Substitutions in a nanobody against a BPSL0067 family protein

The target is a BPSL0067 family protein: MPYLMNVEEASVYGKRKFVNTKGHTECVEFVRQVTAAPQTSLWIRGRLVKSIKPGELARGTAIATFDDHAKYPTDSSGRHAAIYLSHDSRGIVVLDQWNSQGEVLQRVIRFHRPPGTKRSNDGDSFYVIE

The starting nanobody, numbered sequentially rather than by an antibody scheme: QVQLVESGGGLVQAGGSLRLSCAASGFVFFLATMGWYRQAPGKEREFVAAIRWRDGSTYYADSVKGRFTISRDNAKNTVYLQMNSLKPEDTAVYYCAVDLDVSSGFDEEDLYWGQGTQVTVSS

The two are predicted to dock like this:
């Protein structure tokens, strides 16, 4: 069962809004504070975002990268978690944060990236968190 | 999916005014740079105006400065282009466009596009 954003969208903007107990603005911290998603070790890999027809995945759905063992990755090939807004053939529109960004912002995570692109920047690597 | 729906185009006499609107969905409006391009018959599409994400800074092509004003209404997810002192050379299809990456520079290749609305300025 997907996790949906359960806070007002207007409430997520601003520097250092979602900080963990160590003072970091990590991508998982945003997702866990604005959804009911559990710790990453409990995440189940759902449907591939790219395979879902645009319009059939709800705005505010928690998504993440997963490795070949269907786990939130720990290897050097990248990992990321975000809040889904929409997608089309070009890529996935998301809200996300990471430590150097320090706040929630919007970006497009493109599909069809060159070989060697880290999962965090490769839309083909994103699945629904269940 | 990103959707941009323009309205407000039409036929107007030189010296007249029009206001274009663009209703947007599929992204967070406050965190997007929005703007307008136009394309006259037989010409390349050209930048008209943009309003930058979050701080609302505005940018204009030299050919429209002082005559056109871009604005937005965050509550309605709508961007506007007020076009005053219209000239026959302003005749074109006007396209609403959005740049969803906060680090991008509103470059034509990075934009999502509306379907366009025709503006015709008669002499």
């Amino acid at each position: 069962m997907p996790y949906l954003m359960n806070v007002e969208e207007a409430s997520v903007y601003g520097k250092r809004k979602f900080v963990n107990t160590k003072g970091h603005t990590e991508c998982v911290e945003f997702v866990r504070q604005v959804t009911a998603a559990p710790q990453t070790s409990l995440w189940i890999r759902g449907r591939l975002v790219k395979s879902i027809k645009p319009g059939e995945l709800a705005r505010g759905t928690a998504i993440a990268t997963f490795d070949d063992h269907a786990k939130y990755p720990t290897d050097s090939s990248g990992r990321h978690a975000a809040i889904y807004l929409s997608h089309d053939s070009r890529g996935i529109v998301v809200l996300d944060q990471w430590n150097s960004q320090g706040e929630v912002l919007q970006r497009v995570i493109r599909f069809h990236r060159p070989p060697g692109t880290k999962r965090s920047n490769d839309g083909d690597s994103f699945y629904v968190i269940e | 999916q990103v959707q941009l729906v323009e309205s407000g185009g039409g036929l107007v006499q030189a010296g007249g005014s029009l206001r274009l609107s663009c209703a947007a969905s599929g992204f967070v409006f406050f965190l997007a740079t929005m703007g307008w391009y136009r394309q006259a018959p037989g010409k390349e599409r050209e930048f008209v105006a943009a309003i930058r994400w979050r701080d609302g800074s505005t940018y204009y092509a030299d050919s429209v400065k002082g005559r056109f004003t871009i604005s937005r209404d965050n509550a309605k997810n709508t961007v506007y282009l007020q076009m005053n002192s219209l000239k026959p050379e302003d005749t074109a299809v006007y396209y609403c466009a959005v740049d969803l990456d906060v680090s991008s520079g509103f470059d034509e290749e990075d934009l999502y596009w509306g379907q366009g609305t025709q503006v015709t300025v008669s002499s």

All structures and binding effects described here are computed predictions, not experimental measurements.

The first variant combines Phe27→Leu and Leu31→Tyr in the nanobody's CDR1 with Tyr112→Glu in CDR3. In the template, the best design so far, Phe27 makes a backbone hydrogen bond to target Arg59. Leu31 lies against target Tyr13, Leu105 and Gln106, its backbone bonding to Gln106, while Tyr112 rests on target Arg90 and Val108. Introduce all three and what you get is a steep decline in predicted binding. No reliable pose emerges, and no single substitution can be blamed.

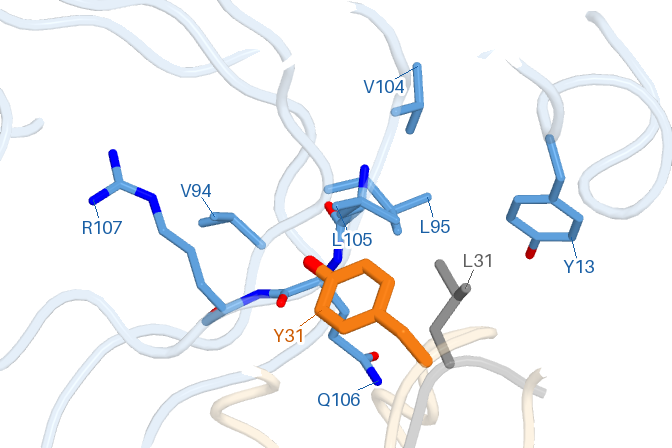
Leu31→Tyr overlaid on the template's pose near target Tyr13, Leu105 and Gln106, with the old side chain gray, the new one orange and target residues blue. Throughout, dashed lines are the polar contacts of just the one model drawn; the text counts only contacts that most of the models share.

Next come Val28→Thr in CDR1 and Asp101→Ser in CDR3. Val28 nestles against target Tyr13, Leu85 and Leu95, with a backbone hydrogen bond to Gln106, whereas Asp101 only grazes target Gln106 and Arg107. The pair's predicted affinity is severely compromised, and the complex has no dependable geometry. Val28 has the closer contacts and is the likelier cause, though this variant cannot separate the two.

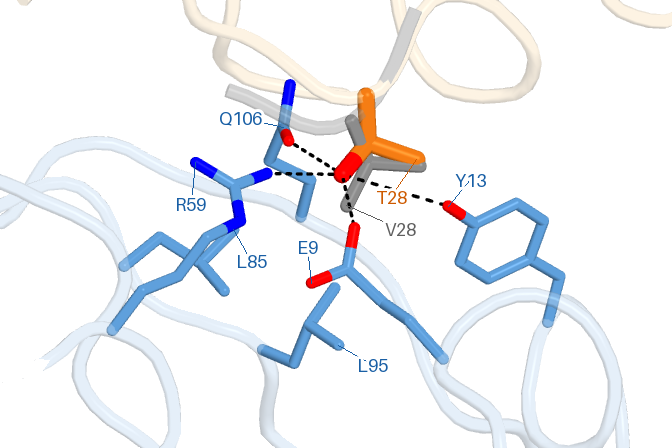
Val28→Thr with target Tyr13, Leu85, Leu95 and Gln106.

Tyr112→Gln, on its own, replaces the ring that covers target Arg90 and Val108. Relative to the template, it is predicted to strongly disfavor complex formation, leaving the nanobody's placement uncertain. An aromatic face can lie along an arginine while shielding a valine from water, and a flexible amide probably does neither well.

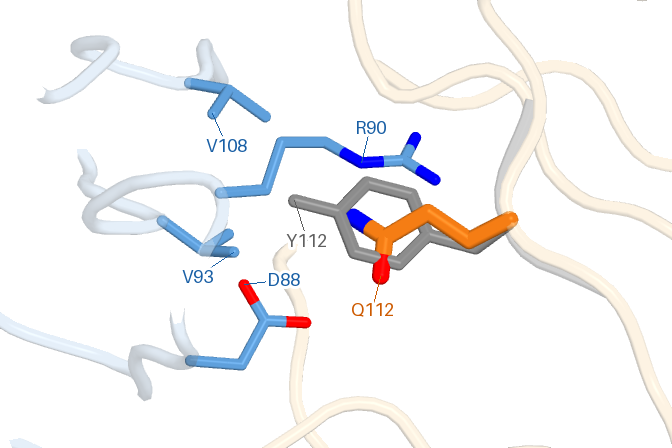
Tyr112→Gln overlaid on the template's pose, with target Arg90 and Val108.

Val28→Thr now appears alone, at the contact with target Tyr13, Leu85 and Leu95. For this variant, predicted affinity falls sharply, again without a trustworthy pose, so Asp101→Ser is not needed to explain the earlier loss. Threonine has nearly valine's shape but trades a methyl for a hydroxyl, which is probably costly to bury beside leucines.

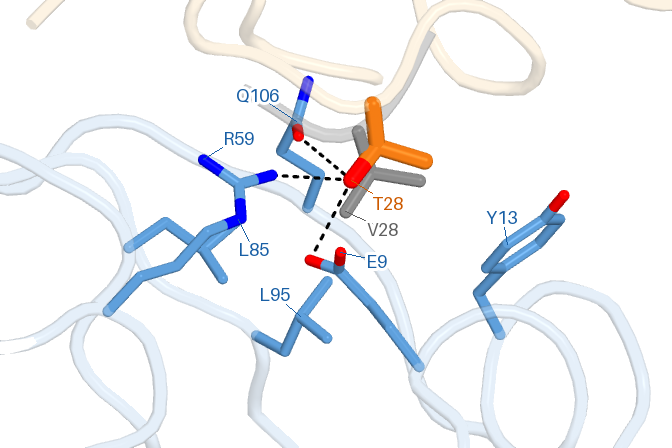
Val28→Thr among target Tyr13, Leu85 and Leu95.

Phe27→Tyr adds a hydroxyl to the CDR1 residue whose backbone bonds to target Arg59. The calculations indicate that it heavily disfavors complex formation, and they yield no credible pose. A backbone contact does not explain this sensitivity, although the ring may help shape the loop.

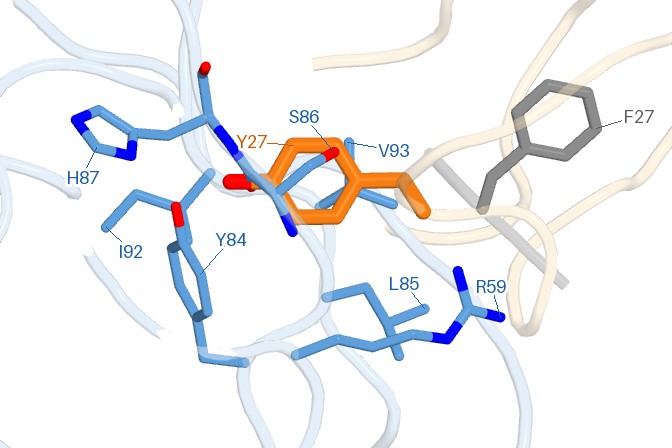
Phe27→Tyr overlaid on the template's pose, with target Arg59, Leu85 and Ser86.

The next variant carries Asp101→Gln, Glu109→Asp and Tyr112→Gln, all in CDR3. Asp101 skims target Gln106 and Arg107, Glu109 brushes target Arg110, and Tyr112 leans on target Arg90 and Val108. Together they bring a large decline in predicted binding, with no settled pose. Tyr112→Gln does as much alone, so little can be learned about its companions.

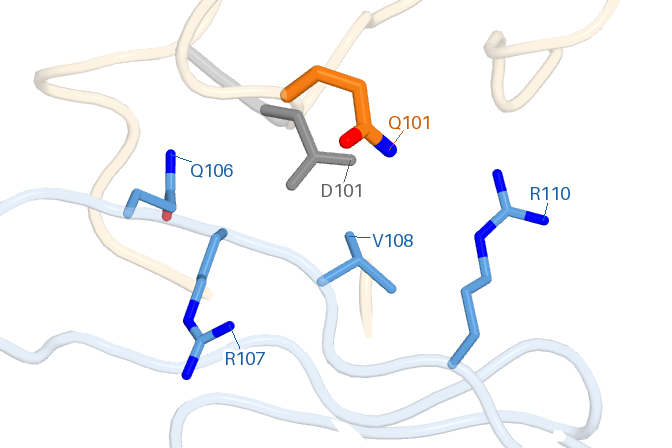
Asp101→Gln overlaid on the template's pose, with target Gln106 and Arg107.

Tyr112→Asn puts a shorter amide in place of the ring on target Arg90 and Val108. Modelled affinity is badly compromised, and the nanobody finds no convincing position. Like glutamine, asparagine presumably lacks the broad surface this contact needs.

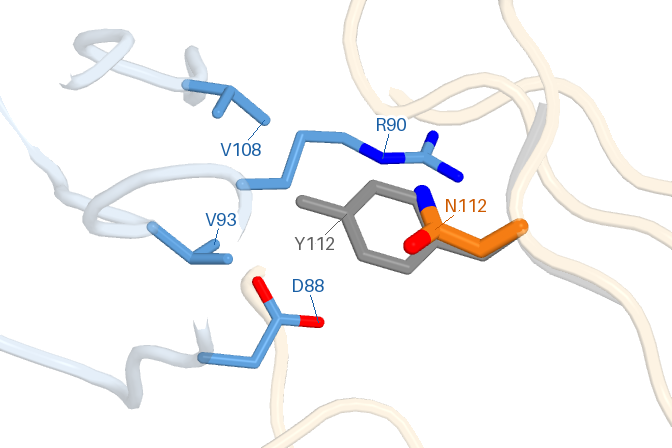
Tyr112→Asn overlaid on the template's pose, with target Arg90 and Val108.

Asp101→Asn removes a negative charge from the residue at the fringe of target Gln106 and Arg107. Relative to the template, it is predicted to favor complex formation, and this variant becomes the new template. Asn101 only grazes Gln106, and the salt bridge between nanobody Asp110 and target Arg110 disappears, so the contacts do not explain the gain. One possibility is that a neutral residue eases repulsion within the acidic CDR3.

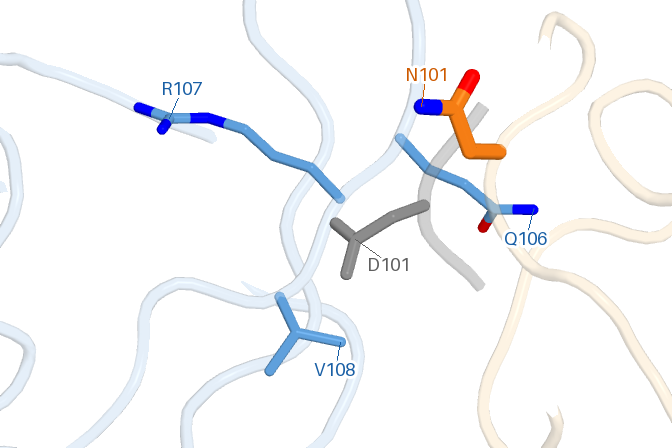
Asp101→Asn with target Gln106, Arg107 and Val108.

Leu31→Met in CDR1 arrives with Asp55→Gly in CDR2. Leu31 sits against target Tyr13, Leu105 and Gln106, while Asp55 has no lasting contact with the target. For this variant, predicted affinity rises, and both substitutions join the template. Met31 keeps the same packing partners but loses the backbone hydrogen bond to Gln106, and Gly55 also stays clear of the target. Flexible methionine may fit the surface better, or glycine may relax the CDR2 turn; their contributions cannot be separated.

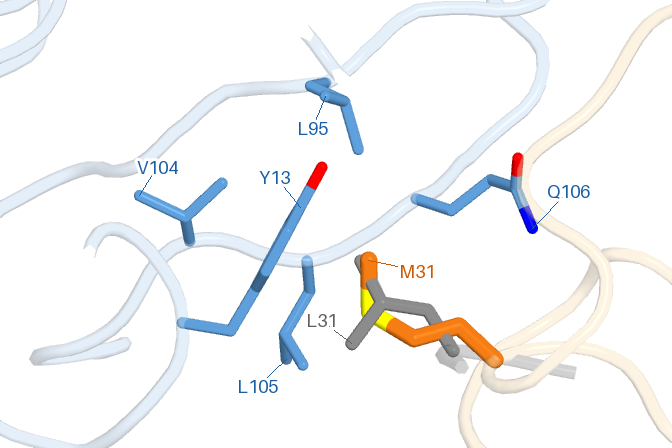
Leu31→Met with target Tyr13, Leu105 and Gln106.

Leu100→Arg and Leu111→Lys bring positive charges into CDR3. Leu100 covers target Val93 and Val108, and Leu111 makes a backbone hydrogen bond to target Arg90. The calculations indicate that the pair strongly disfavors complex formation, with no reliable pose. Arginine may be poorly suited to the valine patch, and lysine may be repelled by Arg90, but neither is tested alone.

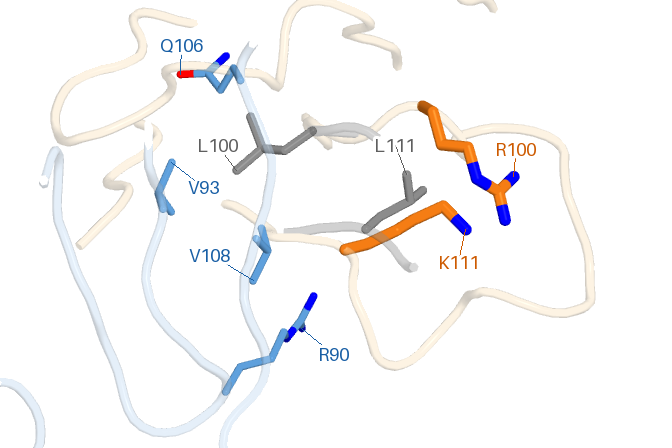
Leu100→Arg and Leu111→Lys overlaid on the template's pose, with target Arg90, Val93 and Val108.

Phe30→Ser replaces the CDR1 ring that rests on target Tyr13. Introduce it and what you get is a decline in predicted binding. Ser30 makes no steady contact, and nanobody Met31 loses its packing against target Gln106. Nanobody Trp53 now touches Tyr13, but this apparently does not make up for the missing aromatic contact.

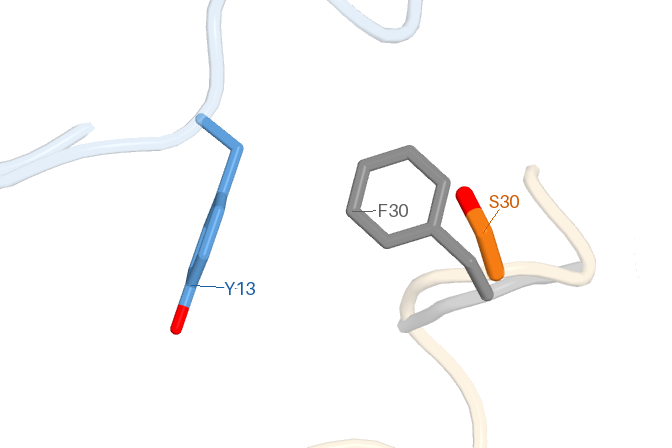
Phe30→Ser with target Tyr13.

Phe27→Trp is paired with Tyr112→Arg, altering the residue whose backbone bonds to target Arg59 and the ring on target Arg90 and Val108. Predicted affinity is severely compromised, and the binding geometry is unresolved. Tryptophan may be too bulky, and the new arginine would bring like charge beside Arg90. Either could be responsible, since both positions are sensitive on their own.

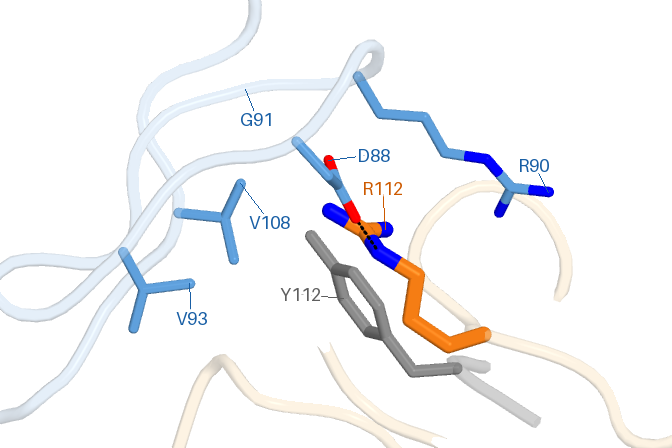
Tyr112→Arg with target Asp88, Arg90 and Val108.

Another variant combines Val28→Ala in CDR1 with Val102→Ile and Asp107→Asn in CDR3. In the current template, Val28 contacts target Leu85 and Leu95, Val102 contacts target Leu105, and Asp107 has no steady partner. The combination is predicted to favor complex formation, and all three substitutions are carried forward.

Ala28 gives up the leucine contacts but keeps its backbone hydrogen bond to target Gln106. Ile102 meets target Trp98 instead of Leu105, and Asn107 remains without a partner. Elsewhere, nanobody Phe30 gains contacts with target Glu9 and Ala10, and nanobody Trp53 with target Tyr13. A smaller, still nonpolar residue 28 may let CDR1 settle differently, though the gain belongs to the set as a whole.

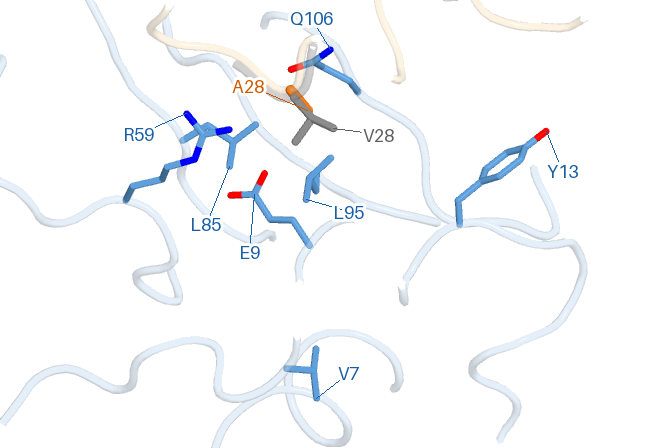
Val28→Ala with target Glu9, Leu85, Leu95 and Gln106.

Asp110→His, Leu111→His and Tyr112→Val rewrite the end of CDR3. Asp110 lightly touches target Arg90 and Arg110, the Leu111 backbone bonds to Arg90, and Tyr112 covers Arg90 and Val108. For this variant, predicted affinity falls steeply, and no pose can be trusted. Losing the tyrosine ring is a plausible cause, but the histidines leave open whether valine alone would be tolerated.

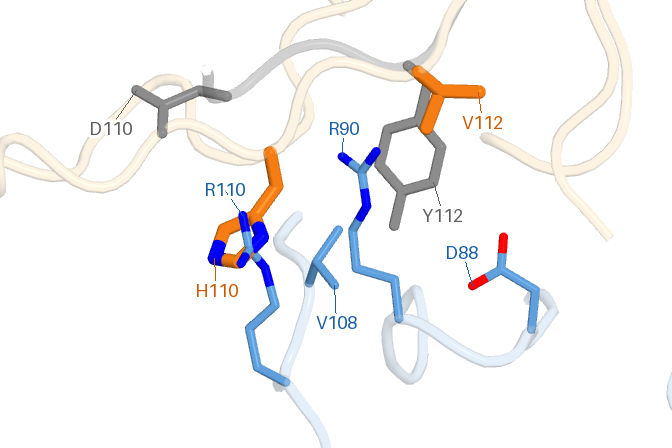
Tyr112→Val and Asp110→His overlaid on the template's pose, with target Arg90, Val108 and Arg110.

Ala28→Leu and Leu111→Ala change residues that bond through their backbones, to target Gln106 and Arg90 respectively. The calculations indicate that the pair disfavors complex formation. Both hydrogen bonds survive, Leu28 reaches target Leu85 and Leu95, and nanobody Asp110 regains its salt bridge to target Arg110, yet nanobody Phe30 loses contact with target Glu9. The larger residue 28 may displace CDR1, or trimming Leu111 may loosen CDR3. Added contacts evidently do not guarantee better predicted binding.

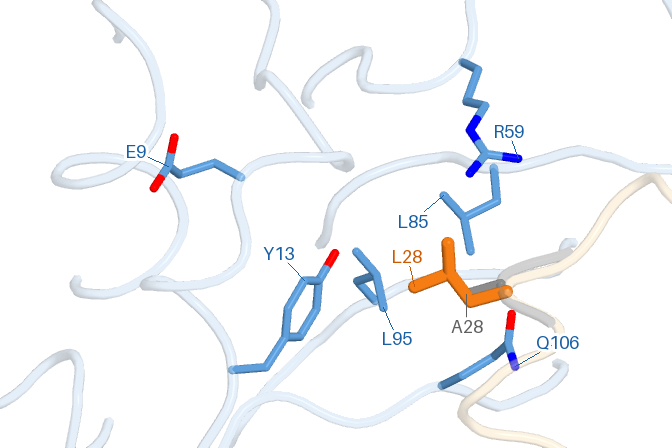
Ala28→Leu with target Glu9, Leu85, Leu95 and Gln106.

Arg54→Gln in CDR2 comes with Asp110→Tyr in CDR3. Arg54 forms a salt bridge with target Glu103 and a hydrogen bond to target Tyr13, while Asp110 only skirts target Arg90 and Arg110. With both substitutions, predicted binding declines sharply. Gln54 loses those bonds and merely brushes target Arg16, and Tyr110 stays as peripheral as the aspartate. Nanobody Met31 also loses its packing on target Gln106, and nanobody Trp53 on target Leu105. Removing the arginine is the likelier cause, though it is not isolated.

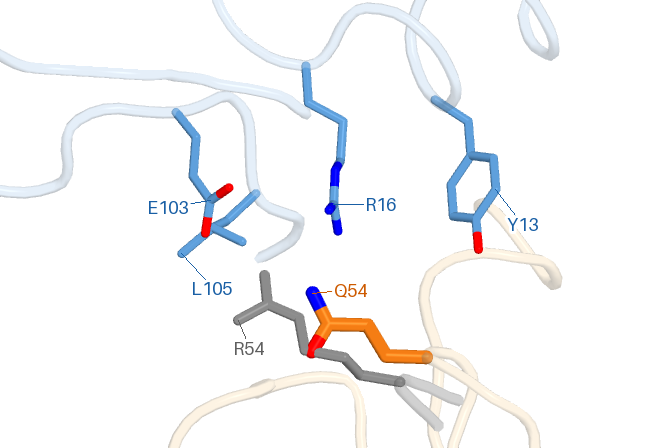
Arg54→Gln with target Tyr13, Arg16 and Glu103.

The best design overall carries Val28→Ala, Leu31→Met, Asp55→Gly, Asp101→Asn, Val102→Ile and Asp107→Asn. Its predicted binding is far better than that of the starting nanobody, with moderate confidence in the modelled interface.

Its sequence is: QVQLVESGGGLVQAGGSLRLSCAASGFAFFMATMGWYRQAPGKEREFVAAIRWRGGSTYYADSVKGRFTISRDNAKNTVYLQMNSLKPEDTAVYYCAVDLNISSGFNEEDLYWGQGTQVTVSS

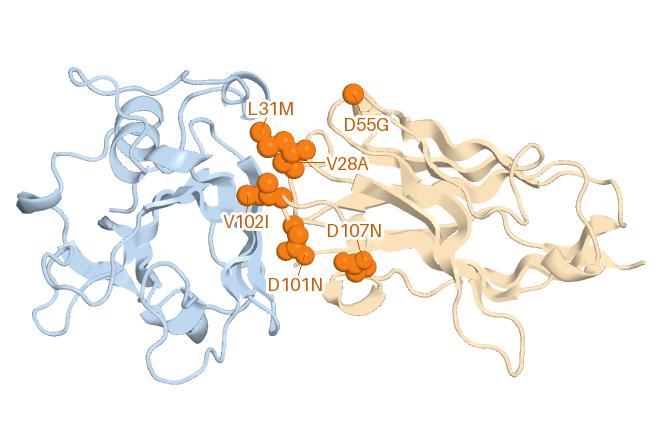
The final complex, with the target pale blue, the nanobody pale orange and side chains that differ from the start as orange spheres.

Against this target, the predictions favor a nanobody that covers Tyr13 and Leu105 with aromatic and other nonpolar side chains, here Phe30, Met31 and Trp53, with Arg54 supplying a positive charge for target Glu103. The backbone of nanobody residues 26 to 28 bonds to target Ser86, Arg59 and Gln106. Position 27 does best as phenylalanine, and position 28 appears to suit a small nonpolar residue, alanine or valine.

In CDR3, the predictions favor tyrosine at 112 over target Arg90 and Val108, and leucine at 100 over target Val93 and Val108. The best design also places Ile102 on target Trp98 and keeps Leu111 with its backbone bond to Arg90. Neutral asparagine is preferred to aspartate at nanobody position 101. Acidic residues at 55 and 107 seem dispensable, as does the salt bridge to target Arg110.

The clearest things to avoid, by these predictions, are an added hydroxyl at nanobody position 27 or 28, serine at 30 and an amide in place of Tyr112. Positive charge at 100 or 111, extra bulk at 28 and loss of Arg54 also look unfavorable, though that evidence comes only from combined substitutions.